Interviewer: The target is a GFA family protein from Rhodobacterales: MDKPPLTVAYCHCEDCRRWTGAPVAAFAAFDRADVISQLPNAFSGAPGVERWTCPTCHAPLAAAFDYLPDQIYVPIGIVDQADTLLPEMHSHAGSALPWLHIDDDLPRANASARKALNTASK

The starting antibody Fv, numbered sequentially along each chain, is: VH: QVQLVQSGPEVKKPGASVKVSCKASGYTSSSYRISWVRQAPGQGLEWLGWIKPNRGNTNYAQKFQGRVTMTTDTSTSTASMELRSLRSDDTAVYYCARLVYILIITPSTHFRIWFDPWGQGTLVTVSS VL: DIQMTQSPVSLSASVGDRVTITCRASQSISKFLNWYQQKPGRAPKLLIYYASNLQTGGPSRFSGRGSETEFSLTISSLQPEDFATYYCQQYRRFPLTFGQGTKLEIK

The two are predicted to dock like this:
Amino acid sequence: MDKPPLTVAYCHCEDCRRWTGAPVAAFAAFDRADVISQLPNAFSGAPGVERWTCPTCHAPLAAAFDYLPDQIYVPIGIVDQADTLLPEMHSHAGSALPWLHIDDDLPRANASARKALNTASK
Amino acid sequence: QVQLVQSGPEVKKPGASVKVSCKASGYTSSSYRISWVRQAPGQGLEWLGWIKPNRGNTNYAQKFQGRVTMTTDTSTSTASMELRSLRSDDTAVYYCARLVYILIITPSTHFRIWFDPWGQGTLVTVSS
Amino acid sequence: DIQMTQSPVSLSASVGDRVTITCRASQSISKFLNWYQQKPGRAPKLLIYYASNLQTGGPSRFSGRGSETEFSLTISSLQPEDFATYYCQQYRRFPLTFGQGTKLEIK
Repeated sequence: MDKPPLTVAYCHCEDCRRWTGAPVAAFAAFDRADVISQLPNAFSGAPGVERWTCPTCHAPLAAAFDYLPDQIYVPIGIVDQADTLLPEMHSHAGSALPWLHIDDDLPRANASARKALNTASK
Repeated sequence: QVQLVQSGPEVKKPGASVKVSCKASGYTSSSYRISWVRQAPGQGLEWLGWIKPNRGNTNYAQKFQGRVTMTTDTSTSTASMELRSLRSDDTAVYYCARLVYILIITPSTHFRIWFDPWGQGTLVTVSS
Repeated sequence: DIQMTQSPVSLSASVGDRVTITCRASQSISKFLNWYQQKPGRAPKLLIYYASNLQTGGPSRFSGRGSETEFSLTISSLQPEDFATYYCQQYRRFPLTFGQGTKLEIK
């Protein structure tokens, strides 16, 4: 069955920096139903966030957020064709590290990009 | 059972523009991408880019950047591709096609990606 | 861009022959390669995905092999309906690129 990503977005929030260990994360969003059966058991280390890691190497595999309950986010850095996953927006841009310069004209949301991400799922 | 039906053939002069349309029917609720691929007579296939109908986002092949514009009209389920500043070597059959994505997480995370279905093709002839 | 080079450009063969078509990528594409079959006046159809997986409902006489830069499509026993043009296509990176095609003709 065709299960394309809904959108790809940068996330500048502190939780995503902490979890990935990178100065900014980028995720491909999917309908939860399309991805959940392929994931191992989740853990919840923070309120409103589910996370999945590889049971062998502990790499981040996926995250889900209660304010977007029908979506699962896969870090693009673990995807073999990451260079085909072009970000379409920045979320939590108000939390961006001040020395991080990403030169693009993509839309920036200072906090959650919930509205834009919900539109992409339609 | 998605079907893609394209507009009819076009004859254009060098320097003109052409707009080819592609109407989708049988579409499901999934977010999908419409790609455009062309085939010059007796030659191979060349990808021009894709558009996401639900958001209007595009990704153009660099060769066509600046000459191609892809648009959608969600009320009619129609995608369109406009190619400007036509040259004789733009003579080709132009296909629209749905770009299918399948996510595989194990043993490595990757997409499997292909074109399915294809429209019937639209011949664009550029001659003086 | 990743250049895809097919060989041969054309091939004449008889019904029942075993034929092999090759496809070379200008840089590694892992297994991110598809094969399409195109008959005259028709749009291409997916035949093989992920280098070696036969599309559902495809004839078992078709097989694909390869990884990185070298790939092949083999037809174990050629049938009359197999006379067509075959294209490889990479999806490792945008732009998506195709081989120039291999026309398989009846001898």

Where do they meet?

Designer: Heavy CDR-H3 covers the target's N-terminal Asp2 to Pro5 and a hydrophobic patch including Phe30, Val35, Val79 and Leu85. The light chain meets target Asp80 to Thr84, and heavy CDR-H2 reaches Glu88. Structures and outcomes alike are computational: a prediction, not an assay, decides each verdict. Each trial modifies the best design so far, the template.

Interviewer: Would one expect heavy R55N to bind less well than the template?

Designer: No, comparable binding is expected, and the template stays. Arginine forms a salt bridge with target Glu88, hydrogen-bonds to Thr7 and rests against Ala120. Asparagine only grazes Glu88, so those contacts seem dispensable.

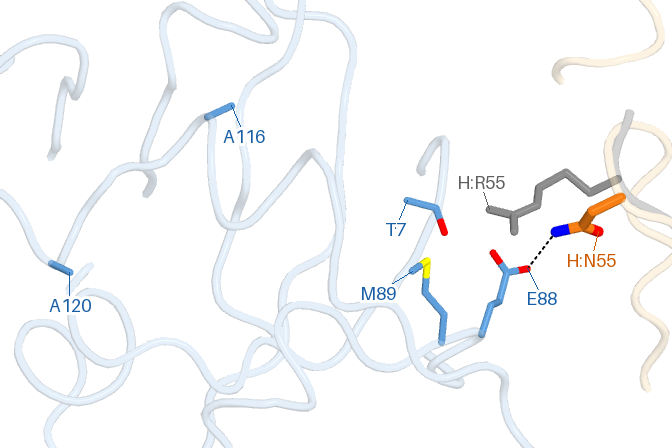
Heavy R55N, old side chain gray and new orange, appears with target Thr7, Glu88 and Ala120 in blue. In every panel, a dashed line is a polar contact in that particular model; a bond that most other predictions lack is treated as absent in the text.

Interviewer: How would you classify heavy S29T, R55S, V100I and I104P together?

Designer: Strongly affinity-reducing, by prediction. In the template, heavy Val100 touches target Asp2, but the variant cannot be placed reliably. Proline may distort CDR-H3, though no replacement is isolated.

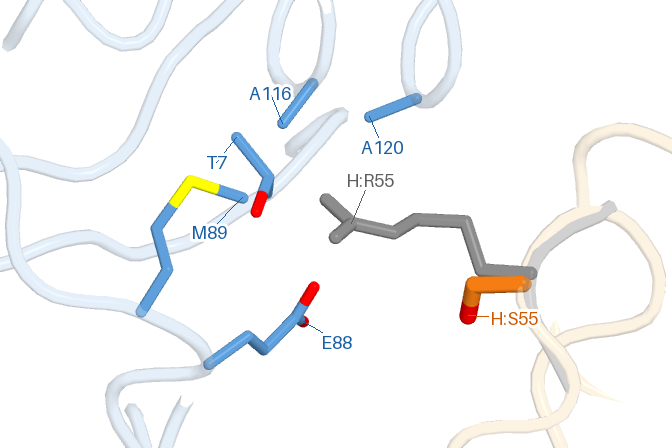
Heavy R55S is laid onto the earlier pose near target Thr7 and Glu88.

Interviewer: Where does light F32G land relative to the template?

Designer: Below it, as modelled. The ring lies against target Asp80 and Gln81. Glycine presumably removes that support, although its pose is uncertain.

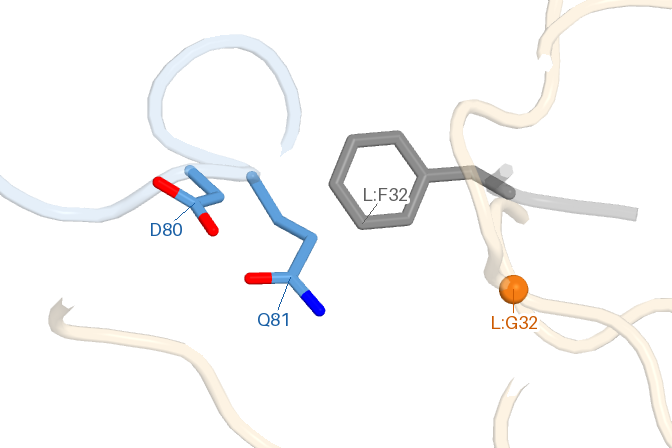
Light F32G appears with target Asp80 and Gln81.

Interviewer: Is weaker binding predicted for heavy I102L with F111R?

Designer: Yes, far weaker binding is predicted, with no dependable pose. Heavy Phe111 nestles among target Pro5, Phe30, Val79 and Leu85, where burying a charge is probably costly. The other replacement may contribute too.

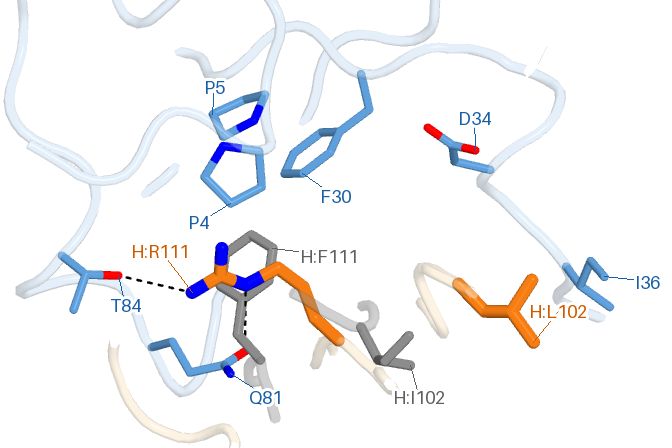
Heavy F111R and I102L appear with target Pro5, Phe30 and Ile36.

Interviewer: How do you classify heavy H110T?

Designer: Affinity-reducing, in the prediction. Histidine leans on target Asp80, and the shorter, branched threonine may cover it poorly, but the new contacts are unresolved.

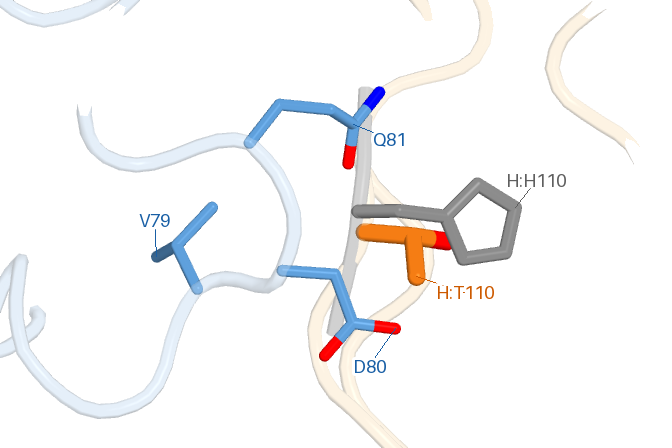
Heavy H110T is shown with target Val79, Asp80 and Gln81.

Interviewer: Where do heavy S31N and R98K with light F94L land?

Designer: Above the template in predicted binding, so all are carried forward. Heavy Asn31 settles against target Leu6, which serine only brushes. Heavy Lys98 keeps the salt bridge to target Asp2 and adds packing, while light Leu94 retains target Thr84. The credit cannot be divided.

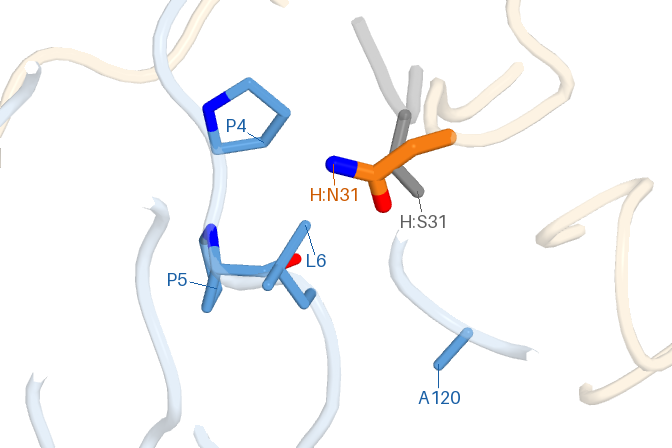
Heavy S31N appears with target Pro4, Pro5 and Leu6.

Interviewer: Is weaker binding expected from heavy N57L with I104V?

Designer: No, better binding is expected, and both join the template. Heavy Leu57 keeps asparagine's contact with target Glu88 and adds Leu86, a plausible hydrophobic gain, though not an isolated one. Heavy position 104 skims target Gln38 either way, and heavy Asn31 loses its packing on Leu6.

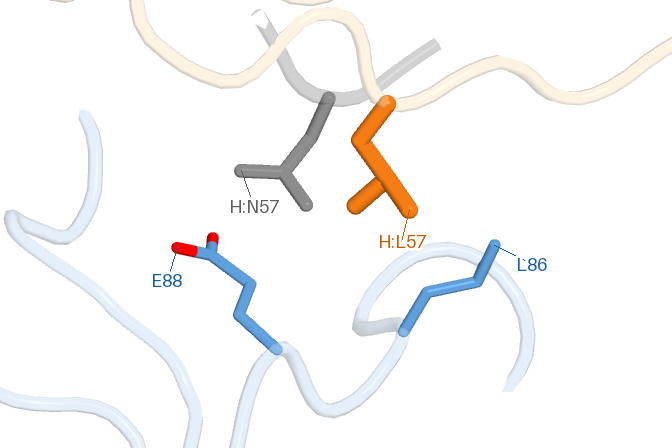
Heavy N57L is shown with target Leu86 and Glu88.

Interviewer: How would you classify heavy F111L?

Designer: Affinity-enhancing, as computed, and it is kept. Leucine gives up target Pro5 and Phe30 but retains Val79, Leu85 and the backbone hydrogen bond to Gln81, against which it now also packs. Heavy Arg33 gains contact with target Pro5, and heavy Ile113 with Gln81, suggesting that a smaller hydrophobe lets its neighbours settle.

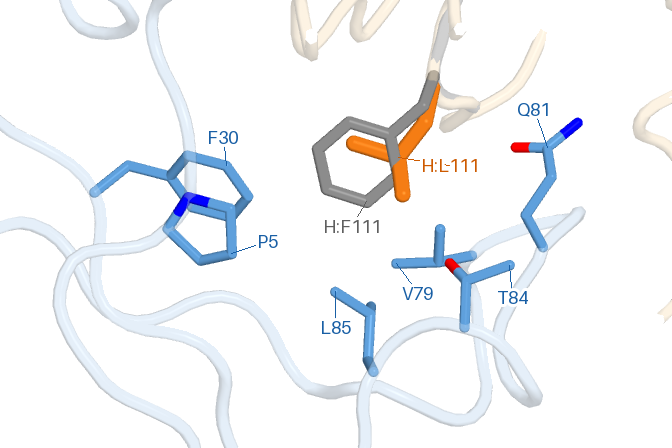
Heavy F111L appears with target Phe30, Val79, Gln81 and Leu85.

Interviewer: Where does heavy I102A land?

Designer: Far below the template, by prediction. Isoleucine merely grazes target Met1, and alanine Ile36, so direct contacts explain little. The loop may slip: heavy Leu103 trades target Val35 and Gln38 for a backbone bond with Ile36.

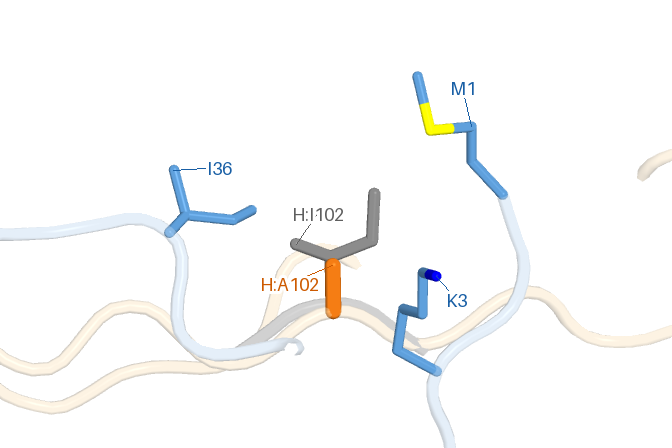
Heavy I102A is shown with target Met1, Lys3 and Ile36.

Interviewer: Would you expect heavy Y101I, I102R and P107E with light L96W to bind less well?

Designer: No, better binding is expected, making this the template. Heavy Ile101 preserves the backbone bonds to target Asp2 and Lys3 while releasing Pro5, and heavy Arg102 lies along Lys3. Light Trp96 reaches target Thr84, perhaps through its greater bulk, while heavy position 107 still makes no lasting contact. Heavy Arg33 also bonds to the backbone of target Thr84, and heavy Trp50 meets Leu86. No single replacement can claim the gain.

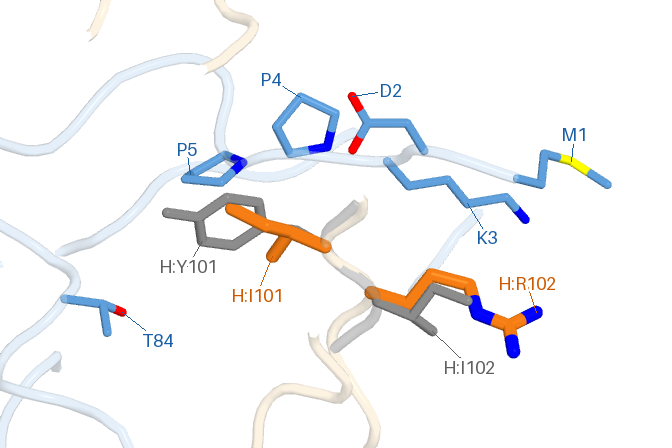
Heavy Y101I and I102R appear with target Asp2, Lys3 and Pro4.

Interviewer: How do you classify heavy I101L with S108L?

Designer: Affinity-reducing, as modelled. Heavy Leu101 keeps its backbone bonds but loses target Pro4, and heavy Leu108 cannot make serine's hydrogen bond to target Asp80. Either loss could matter.

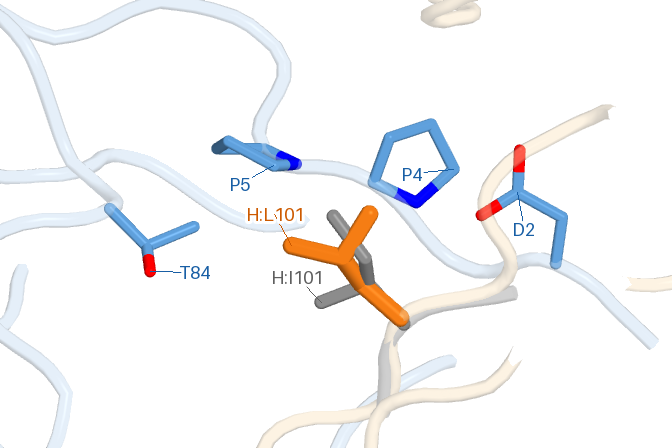
Heavy I101L is shown with target Asp2, Pro4 and Pro5.

Interviewer: Where does heavy L111H land?

Designer: Far below the template in predicted binding. Histidine keeps target Leu85 and the backbone bond to Gln81, but loses leucine's packing against Val79 and Gln81. A polar ring seems ill suited to a site that accepts phenylalanine and leucine.

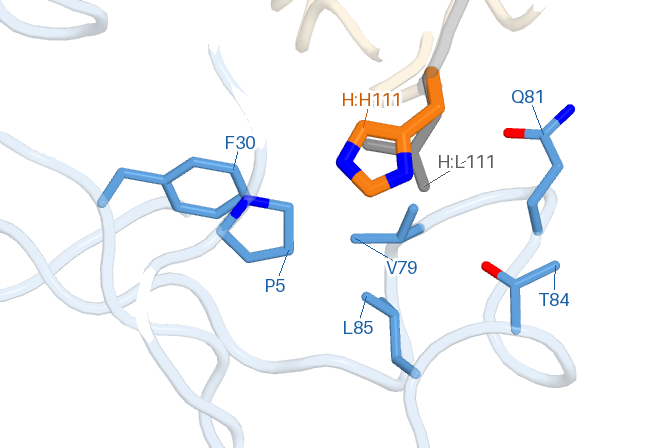
Heavy L111H appears with target Val79, Gln81 and Leu85.

Interviewer: Is weaker binding predicted for heavy R55H combined with L111H?

Designer: Yes, much weaker binding is predicted. Heavy His111 sheds the same packing, and heavy His55 hardly reaches target Glu88, where arginine rests. The previous trial suggests L111H is enough to explain the drop.

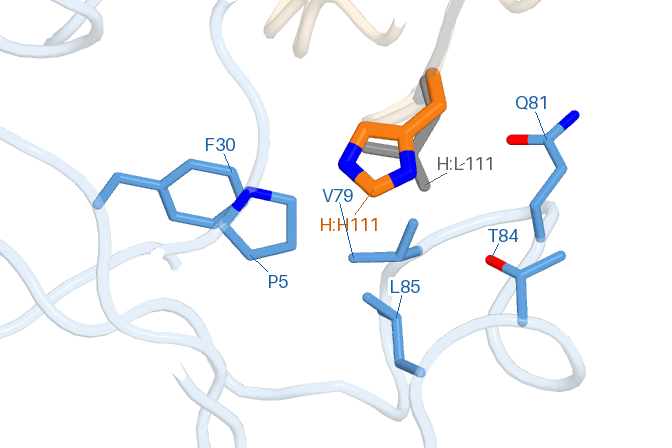
Heavy L111H is shown with target Phe30, Val79 and Leu85.

Interviewer: How would you classify heavy Y32Q and T109D with light F32L and L94Y?

Designer: Strongly affinity-reducing, by prediction. Heavy Asp109 loses threonine's packing on target Ile78 and Val79 and puts negative charge beside Asp80. Light Leu32 also lets go of target Asp80, although light Tyr94 hydrogen-bonds to Thr84. The pose shifts and the salt bridge to target Asp2 disappears. Repulsion is a plausible cause, but it is not isolated.

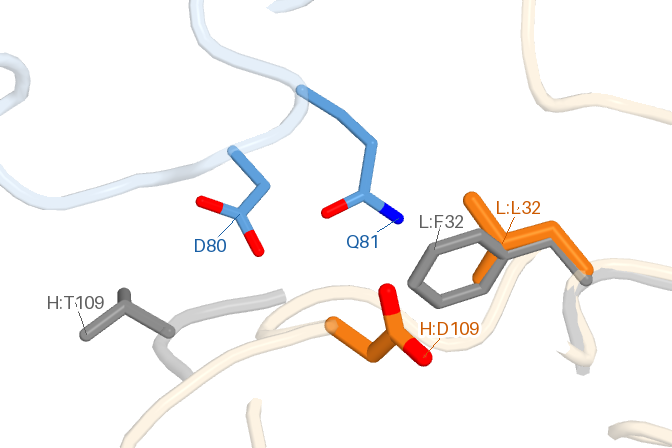
Heavy T109D and light F32L appear with target Asp80 and Gln81, the old binder laid onto the new pose.

Interviewer: Where do heavy N31G, R102K and I105V with light F32L land?

Designer: On par, as computed, so the template stays. Heavy Lys102 forms a salt bridge with target Asp34 but sits near the like-charged Lys3. Heavy Val105 keeps target Leu39 and exchanges Val35 for Leu61. Light Leu32 loses target Asp80, and heavy Lys98 loses Asp2. Gains and losses may cancel.

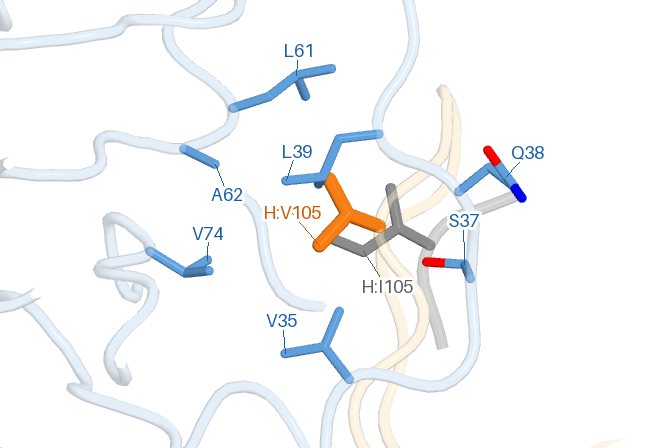
Heavy I105V is shown with target Val35, Leu39 and Leu61.

Interviewer: Which design is best overall?

Designer: The one carrying heavy S31N, N57L, R98K, Y101I, I102R, I104V, P107E and F111L with light F94L and L96W. It is predicted to bind far better than the start, with a confidently modelled interface: VH: QVQLVQSGPEVKKPGASVKVSCKASGYTSSNYRISWVRQAPGQGLEWLGWIKPNRGLTNYAQKFQGRVTMTTDTSTSTASMELRSLRSDDTAVYYCAKLVIRLVITESTHLRIWFDPWGQGTLVTVSS VL: DIQMTQSPVSLSASVGDRVTITCRASQSISKFLNWYQQKPGRAPKLLIYYASNLQTGGPSRFSGRGSETEFSLTISSLQPEDFATYYCQQYRRLPWTFGQGTKLEIK

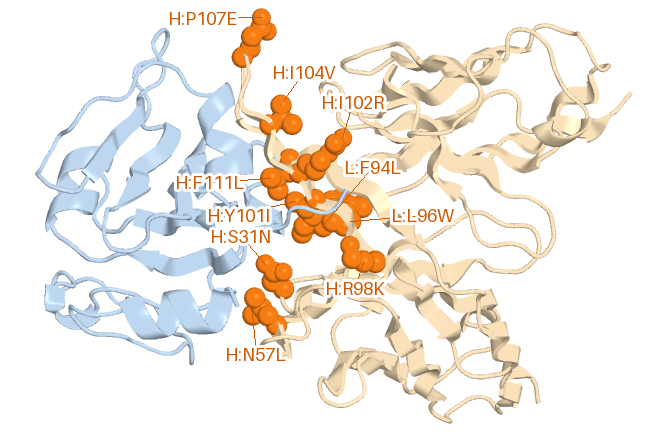
The final complex shows the target in pale blue, the binder in pale orange and the changed side chains as orange spheres.

Interviewer: What does this target want from a binder?

Designer: The predictions favor a hydrophobic CDR-H3 core: leucine at heavy 111 against target Val79 and Leu85, with aliphatic side chains at heavy 103 and 105 over Phe30, Val35 and Leu39. Heavy 101 bonds through its backbone to the target's N-terminus, and heavy 102 seems to need more length than alanine offers.

Around target Asp80, they favor keeping heavy Ser108, Thr109 and His110, with a substantial side chain at light 32. Hydrophobic cover of target Leu86 by heavy Leu57, and of target Thr84 by light Leu94 and Trp96, accompanies gains, though only in combinations. Heavy Arg55 looks replaceable, at least by asparagine.

The predictions argue against histidine at heavy 111, threonine at heavy 110, alanine at heavy 102 and glycine at light 32. Less certainly, they disfavor charge at heavy 111, proline at heavy 104 and an acidic side chain facing target Asp80.